# Fitting a helical minibinder to a fungal ABM domain

The problem at this site is how to cover a greasy patch that has polar and charged side chains scattered around it. The target, an ABM domain-containing protein from leotiomyceta, presents isoleucine, valine, leucine and phenylalanine from both helices and strands. A binder has to shield these from water while accommodating nearby lysines and glutamates.

Target sequence: MSVEPYIILAIISPKLEKFDEVFGLLDGLIKGVKDKEPDCELFQAHREVNLQSGPEEIFMIERFKDIEAVVFHQKNPAFLAFGEAVTKGNLLTKPLFIKVIQPVKGFARA

Starting binder, 85 residues: MKYEELMERVKKVVDEVKEMGDPNAIVQLSQLIHALPNAELMVEFVAEKNGLDAEEAVEVVREHKEEIREFLFEEMDKVAEELKQ

Folding the sequences together gives this model.
Amino acid sequence: MSVEPYIILAIISPKLEKFDEVFGLLDGLIKGVKDKEPDCELFQAHREVNLQSGPEEIFMIERFKDIEAVVFHQKNPAFLAFGEAVTKGNLLTKPLFIKVIQPVKGFARA
Amino acid sequence: MKYEELMERVKKVVDEVKEMGDPNAIVQLSQLIHALPNAELMVEFVAEKNGLDAEEAVEVVREHKEEIREFLFEEMDKVAEELKQ
Repeated sequence: MSVEPYIILAIISPKLEKFDEVFGLLDGLIKGVKDKEPDCELFQAHREVNLQSGPEEIFMIERFKDIEAVVFHQKNPAFLAFGEAVTKGNLLTKPLFIKVIQPVKGFARA
Repeated sequence: MKYEELMERVKKVVDEVKEMGDPNAIVQLSQLIHALPNAELMVEFVAEKNGLDAEEAVEVVREHKEEIREFLFEEMDKVAEELKQ
């Protein structure tokens, strides 16, 4: 049985006036993942370089070794704290868009 | 309302999420966990119809937040185990 990585694609949609606050909260989240999740292989926030319309969104690309790493991430106090802050603060225009995906075609270069 | 009545509704939502049968069920359970700090939001997710006193339900969620979170973590573990098979 092969161990396939799990990719999380997430879109964070801050309210127009809350972008900087949400963007700042990511620092604590990223630190908590880096410090506590050795099986998280990649955890990056991206900004759009070609924003076309609407409020700017933040795109997360995250890679986990296996499904156990994904569950561990859900239980990380830093992730729970991020979720609490955005929920209690009503900081987003819509719920997080999240898809769990795996590679099925293509390649990655070194 | 009583904790047992609330949990029947939480379990109904959890069962519906688990029927997805893929890793997205873990994400959906996580979204329920993130709703717990806002008890009004949690009640909204689990109370589909009339018959809940919303204020009583909110107080039950606040009182049992840790218990509900632990239950949801356990359900995540079950989903992850099933996916490995």

All structures and outcomes here are computed, so each effect on binding is a prediction rather than a measurement. Every mutant is built on the running best and compared with it. The binder meets the target mainly through its helices 2 and 4.

## Helices 2 and 4 against the target's helical face

The first mutant combines I26L and L41N. Binder I26, in helix 2, rests on target V71 and Q74, while L41, in helix 3, has no lasting contact. The mutant is predicted to underperform the starting design. L26 shifts to target I67 and V71, N41 only grazes T87, and binder P23, S30 and H34 each lose a contact. Leucine's different branching may unsettle helix 2, though L41N could also be responsible.

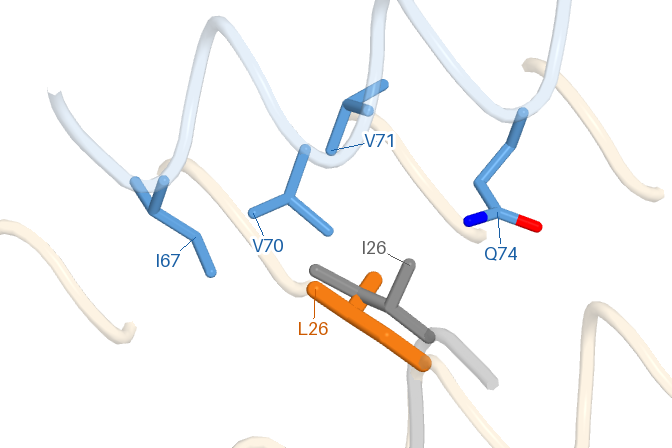
I26L beside target I67, V70, V71 and Q74, with the old side chain gray, the new one orange and the target's residues blue. Here and below, any dashes link polar atoms that lie close in one sampled model; a bond that most other predictions lack is treated as absent in the text.

Next come P37M and L83H. Binder P37, in helix 2, lies against target E84 and K88, and L83, in helix 4, against I67. This variant should bind less tightly than the running best. M37 keeps only E84, and H83 adds a hydrogen bond to target Y6. That bond may not repay the loss of another, between binder H34 and the target's T87.

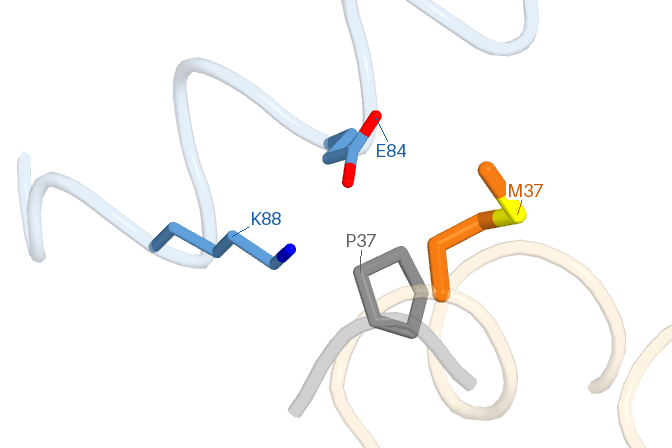
P37M with target E84 and K88.

I26V shortens the binder side chain touching target V71 and Q74, while D77S removes helix 4's salt bridge to target K75. Predicted binding is much weaker. No reliable binding pose emerges, so blame could lie with reduced nonpolar cover, the missing charge, or both.

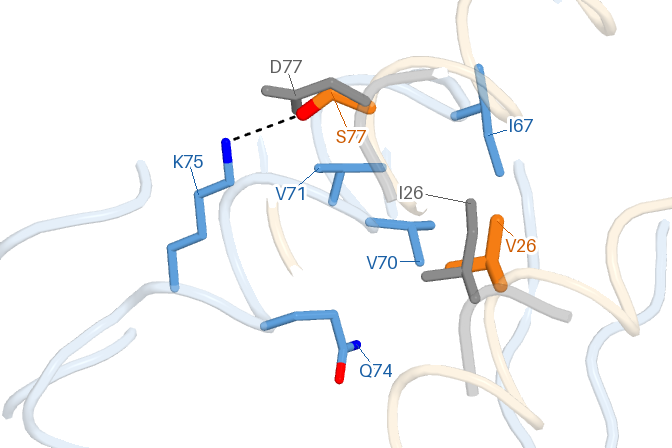
I26V and D77S with target I67, V70, V71, Q74 and K75.

S30Y and D77Y put tyrosines in place of the binder's hydrogen bond to target Q74 and its salt bridge to K75. Introducing them sharply lowers predicted affinity. The complex cannot be placed with confidence. Plausibly the rings crowd the interface just as the charge pairing disappears.

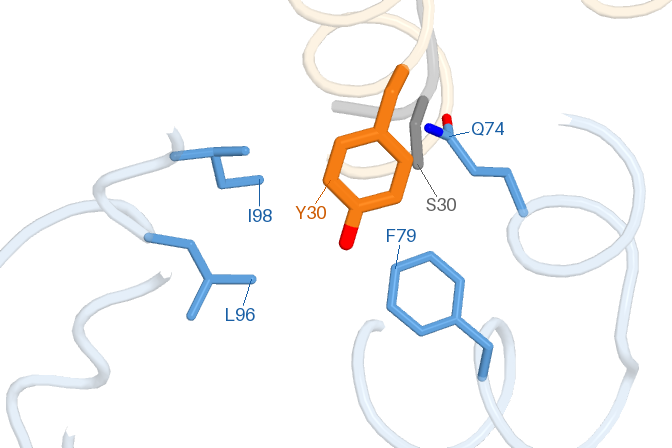
S30Y with target Q74, F79, L96 and I98.

H34F alone changes a helix 2 residue that touches target F79, L80 and G83 and forms a backbone hydrogen bond with T87. The result is a predicted loss of affinity. F34 gives up L80 and reaches target V86 and L96, but binder I26 leaves V71 and Q74, and P23 leaves Y6. In this background, seating the ring seems to cost packing farther along the helix.

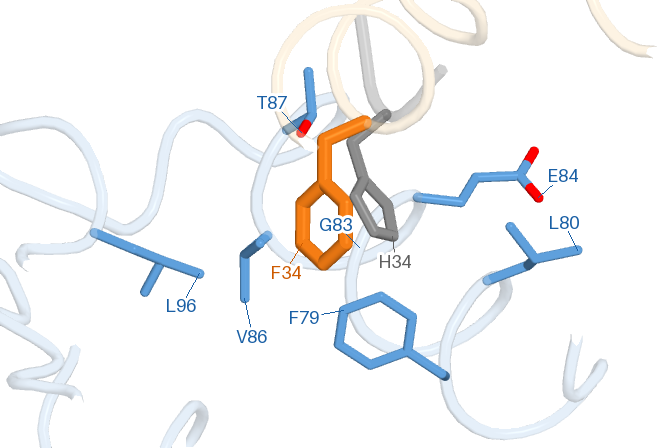
H34F with target F79, L80, G83, E84, V86, T87 and L96.

S30G removes the binder serine that hydrogen-bonds to target Q74. The affinity it confers is predicted to exceed that of the running best, so it is carried forward. G30 hardly meets Q74, but binder N24 and V27 now reach target V100, with N24 hydrogen-bonding to its backbone. Glycine usually destabilizes a helix, yet here the space it frees may let helix 2 settle against the target's strand.

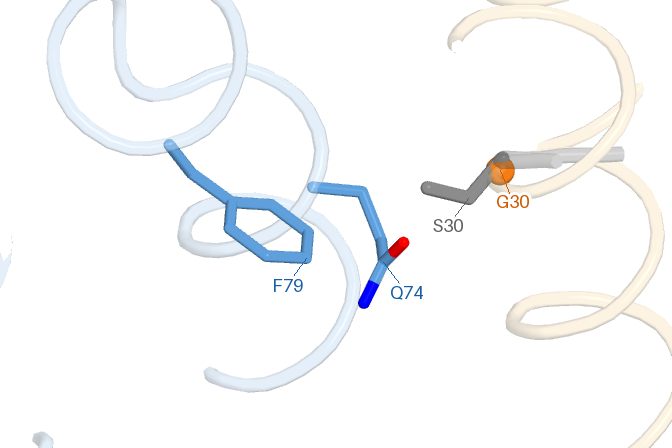
S30G with target Q74 and F79.

## Helix 2 near target G83, and its neighbors

H34F is now tried on the G30 design, where the histidine touches target F79 and G83 and retains its backbone bond with T87. The mutant is predicted to underperform the running best by a wide margin. F34 contacts target F79, F82, G83, V86, T87 and L96, but binder N24 loses its bond to V100, and P23 and A80 leave target I67. A well-buried ring apparently comes at the expense of the other end of the interface.

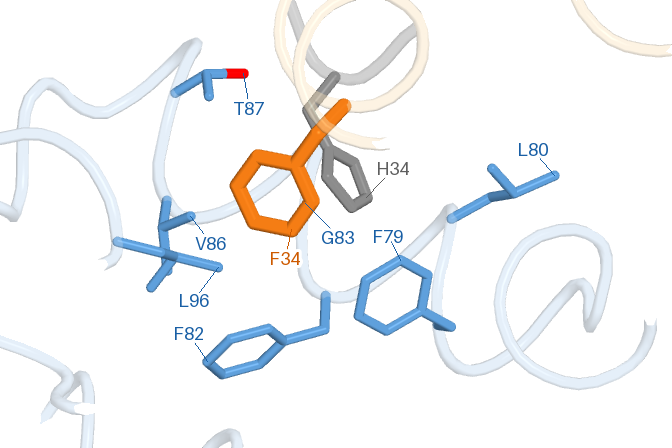
H34F with target F79, L80, F82, G83, V86, T87 and L96.

I33V and P37D arrive together. Binder I33 only brushes target L80, and P37 sits on E84 and K88. This variant should bind more tightly and becomes the running best. V33 still just brushes L80, while D37 lies against target T87 and the like-charged E84, and binder H34 loses its bond with T87. These contacts don't explain the gain, and neither replacement can be credited alone.

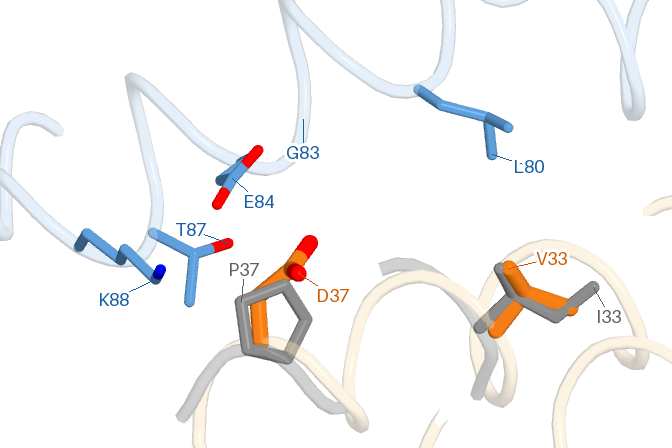
P37D and I33V with target L80, G83, E84, T87 and K88.

H34A and M76L alter binder residues that cover target F79, L80 and G83, and target Q74, respectively. Binding afterward is predicted to be far weaker. A34 makes no steady contact, L76 merely skims V71 and Q74, and binder N24 leaves V100. Alanine is probably too short to reach the hollow over target G83, although M76L may contribute.

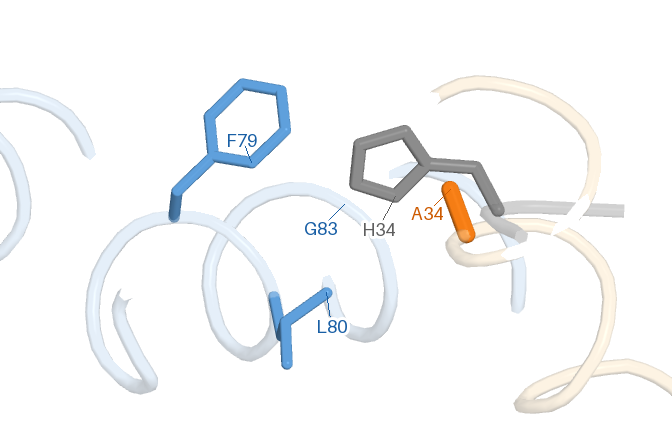
H34A with target F79, L80 and G83.

The next pair is I26L and A80D. Binder I26 now touches target I67 and V71, and A80, in helix 4, also touches I67. Introducing both greatly lowers predicted affinity, and no trustworthy pose remains. A carboxylate against target I67 and near E68 would be costly, but I26L has already appeared in a weaker mutant.

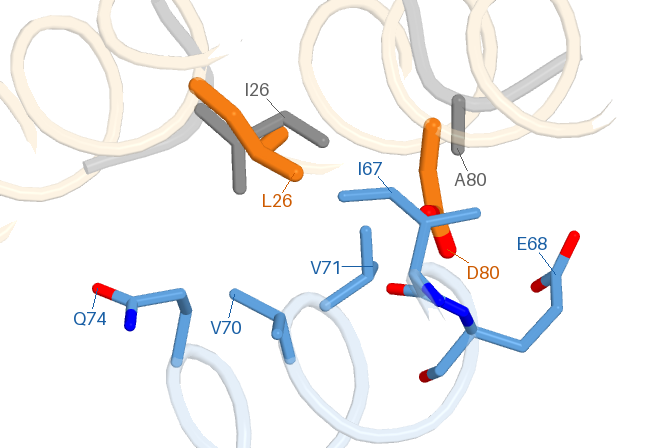
I26L and A80D laid onto the earlier design's pose, with target I67, E68, V70, V71 and Q74.

H34F is paired with M42F. The binder histidine covers target F79, L80 and G83, while M42, in helix 3, has no stable contact. The prediction is rough parity, and the running best stays. F34 trades L80 for L96, and F42 stays off the target. Binder D37 gains target K88 while N24 loses V100, so these shifts may cancel.

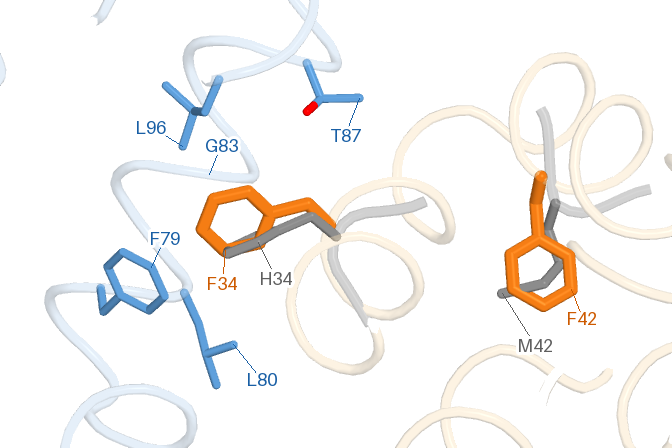
H34F and M42F with target F79, L80, G83, T87 and L96.

F73M and D77S both change helix 4, where binder F73 lies on target K75 and L80, and D77 pairs with K75. Computed affinity trails far behind that of the running best, with no dependable pose. Target K75 likely needs the ring along its hydrocarbon stem, the acid at its tip, or both.

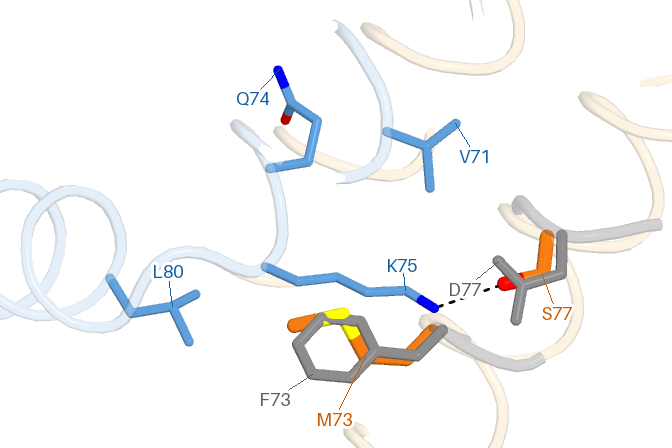
F73M and D77S with target V71, Q74, K75 and L80.

H34T, on its own, replaces the binder ring over target F79, L80 and G83. The mutant is expected to underperform the running best. T34 retains only G83, and new contacts from binder Q31 to I98 and D37 to K88 evidently don't compensate. This suggests that reach toward target F79 matters.

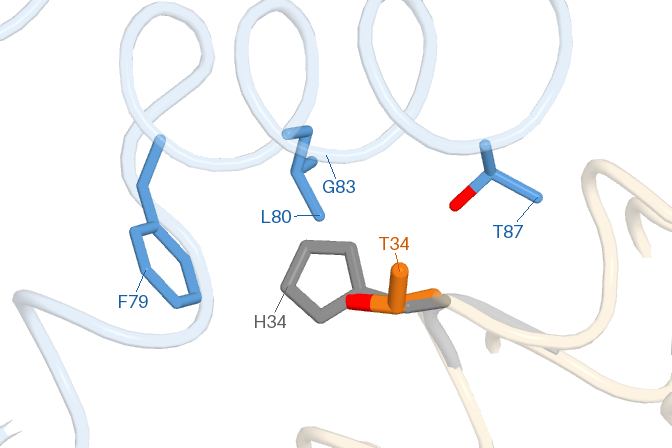
H34T with target F79, L80, G83 and T87.

H34S and D37F take the ring from that same binder position and put one where aspartate touches target E84 and T87. This variant should bind less tightly. S34 scarcely reaches G83 and T87, while F37 spreads over target L80, E84 and T87. A ring one turn along seems a poor substitute, since it leaves F79 without this cover.

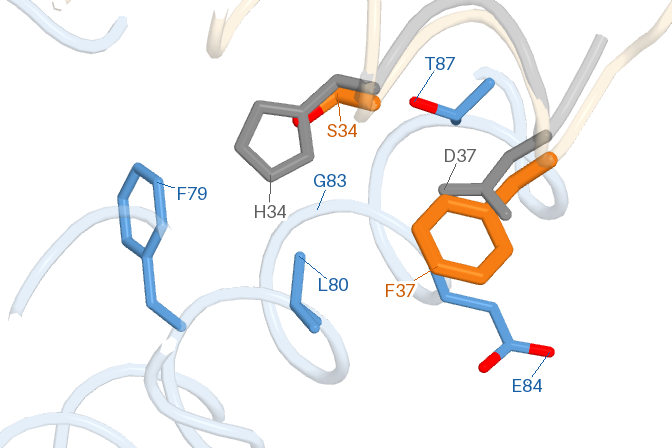
D37F and H34S with target F79, L80, G83, E84 and T87.

H34F is next combined with F45K. Again the binder histidine starts on target F79, L80 and G83, and F45, in helix 3, has no regular contact. Predicted binding is stronger, and both replacements join the running best. F34 touches F79, G83 and L96, while K45 stays off the target. Binder Q31 swaps its hydrogen bond to the L96 backbone for packing on L96 and I98, D37 gains K88, and N24 keeps V100.

The phenylalanine may pay off only when the rest of helix 2 stays seated. K45 could help indirectly, but its own contribution is never isolated.

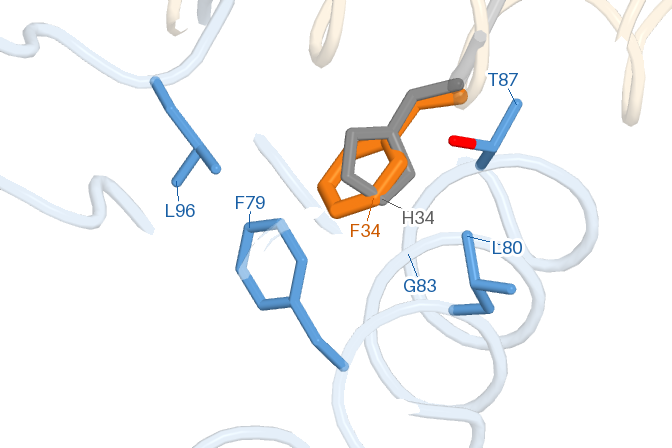
H34F with target F79, L80, G83, T87 and L96.

## The strand edge and the charged rim

N24E and F73S change the binder asparagine bonded to the backbone of target V100 and the ring lying on K75 and L80. Introducing them lowers predicted affinity steeply, and the pose becomes uncertain. Glutamate lacks asparagine's side-chain hydrogen-bond donor, and serine offers little nonpolar surface, so either could be at fault.

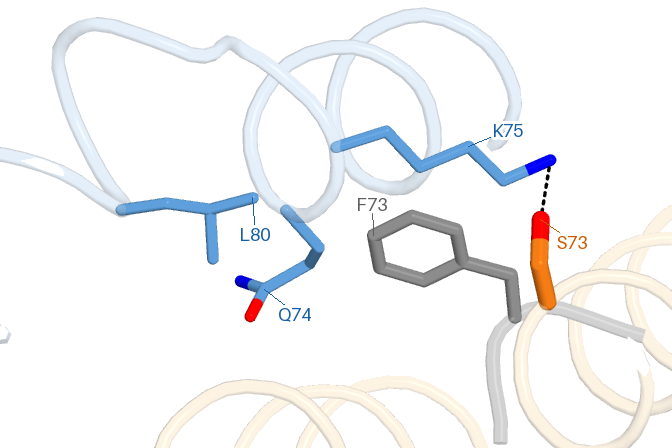
F73S with target Q74, K75 and L80.

D37T alone replaces the binder aspartate lying against target E84, T87 and K88. The outcome is a predicted affinity loss. T37 holds no lasting contact, and binder Q31 leaves target I98. Aspartate's shape, or its attraction to K88, may outweigh repulsion from E84.

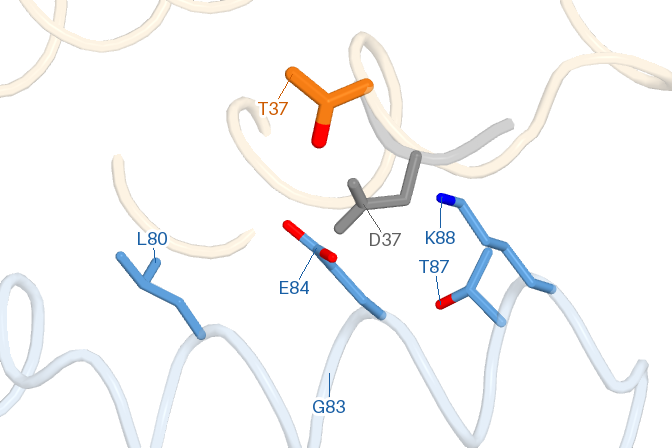
D37T with target L80, G83, E84, T87 and K88.

V27R and D77L affect the binder valine resting on target I98 and V100 and the salt bridge to K75. Their predicted affinity falls far short of the running best, without a credible pose. The pair probably mismatches both surfaces, putting a charge on a nonpolar strand patch and a hydrocarbon beside lysine's charge.

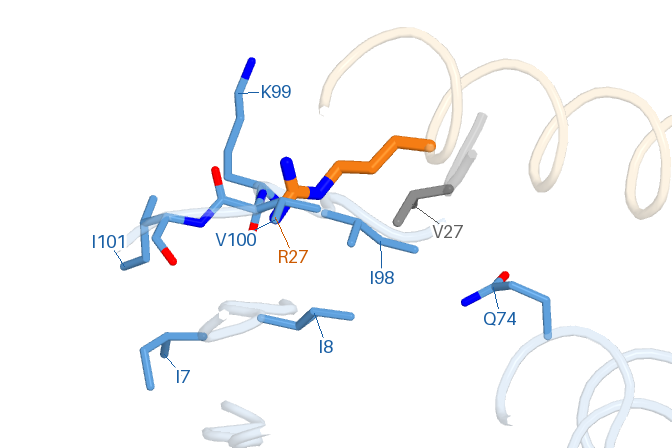
V27R laid onto the earlier design's pose, with target I7, I8, Q74, I98, K99, V100 and I101.

F34S and D77E replace the binder ring on target F79, G83 and L96 and lengthen the acid paired with K75. The mutant is predicted to underperform the running best badly. E77 keeps the salt bridge, but S34 only grazes G83 and T87, while binder Q31 loses L96 and D37 loses K88. The missing ring is the likelier cause, though D77E is not tested separately.

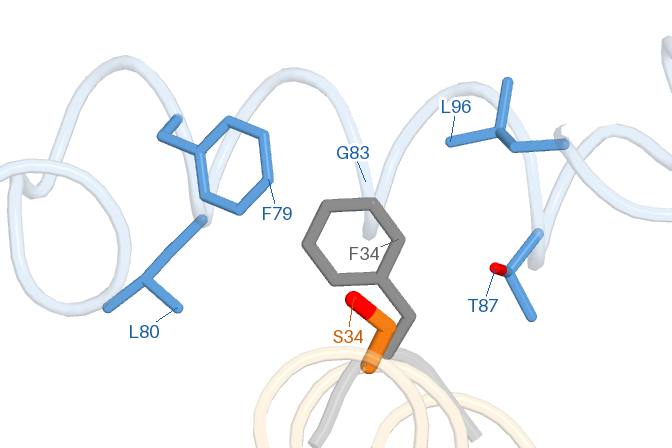
F34S with target F79, L80, G83, T87 and L96.

## What this target wants

The best design carries S30G, I33V, H34F, P37D and F45K. It has a confidently modelled interface and is predicted to bind far better than the start.

Final binder: MKYEELMERVKKVVDEVKEMGDPNAIVQLGQLVFALDNAELMVEKVAEKNGLDAEEAVEVVREHKEEIREFLFEEMDKVAEELKQ

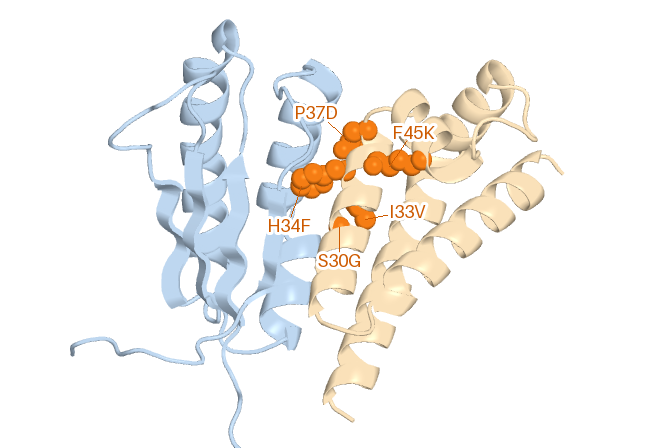
The final complex, with the target pale blue, the binder pale orange and side chains that differ from the start as orange spheres.

The predictions favor a helix 2 that stays seated along its length. Binder P23, I26 and V27 supply compact nonpolar cover for target Y6, I67, V71, I98 and V100. N24 bonds to the V100 backbone, and Q31 lies over L96 and I98. Position 30 does best with glycine, and position 37 prefers aspartate to threonine. Position 34 wants a ring over target F79 and G83, but phenylalanine beats histidine only in the design that also carries V33, D37 and K45.

On helix 4, the predictions favor keeping F73 and an acid at 77 beside target K75, M76 against Q74, nonpolar A80 and L83 against I67, and K84 paired with target E68. Every mutant lacking the acid at 77 loses a convincing pose, although each carries a second replacement.

Avoid small side chains at binder position 34 and, on the less direct evidence of paired replacements, bulk at 30, charges at 27 or 80, and loss of the ring at 73. Be wary, too, of extra local contacts that pull the rest of the binder out of place.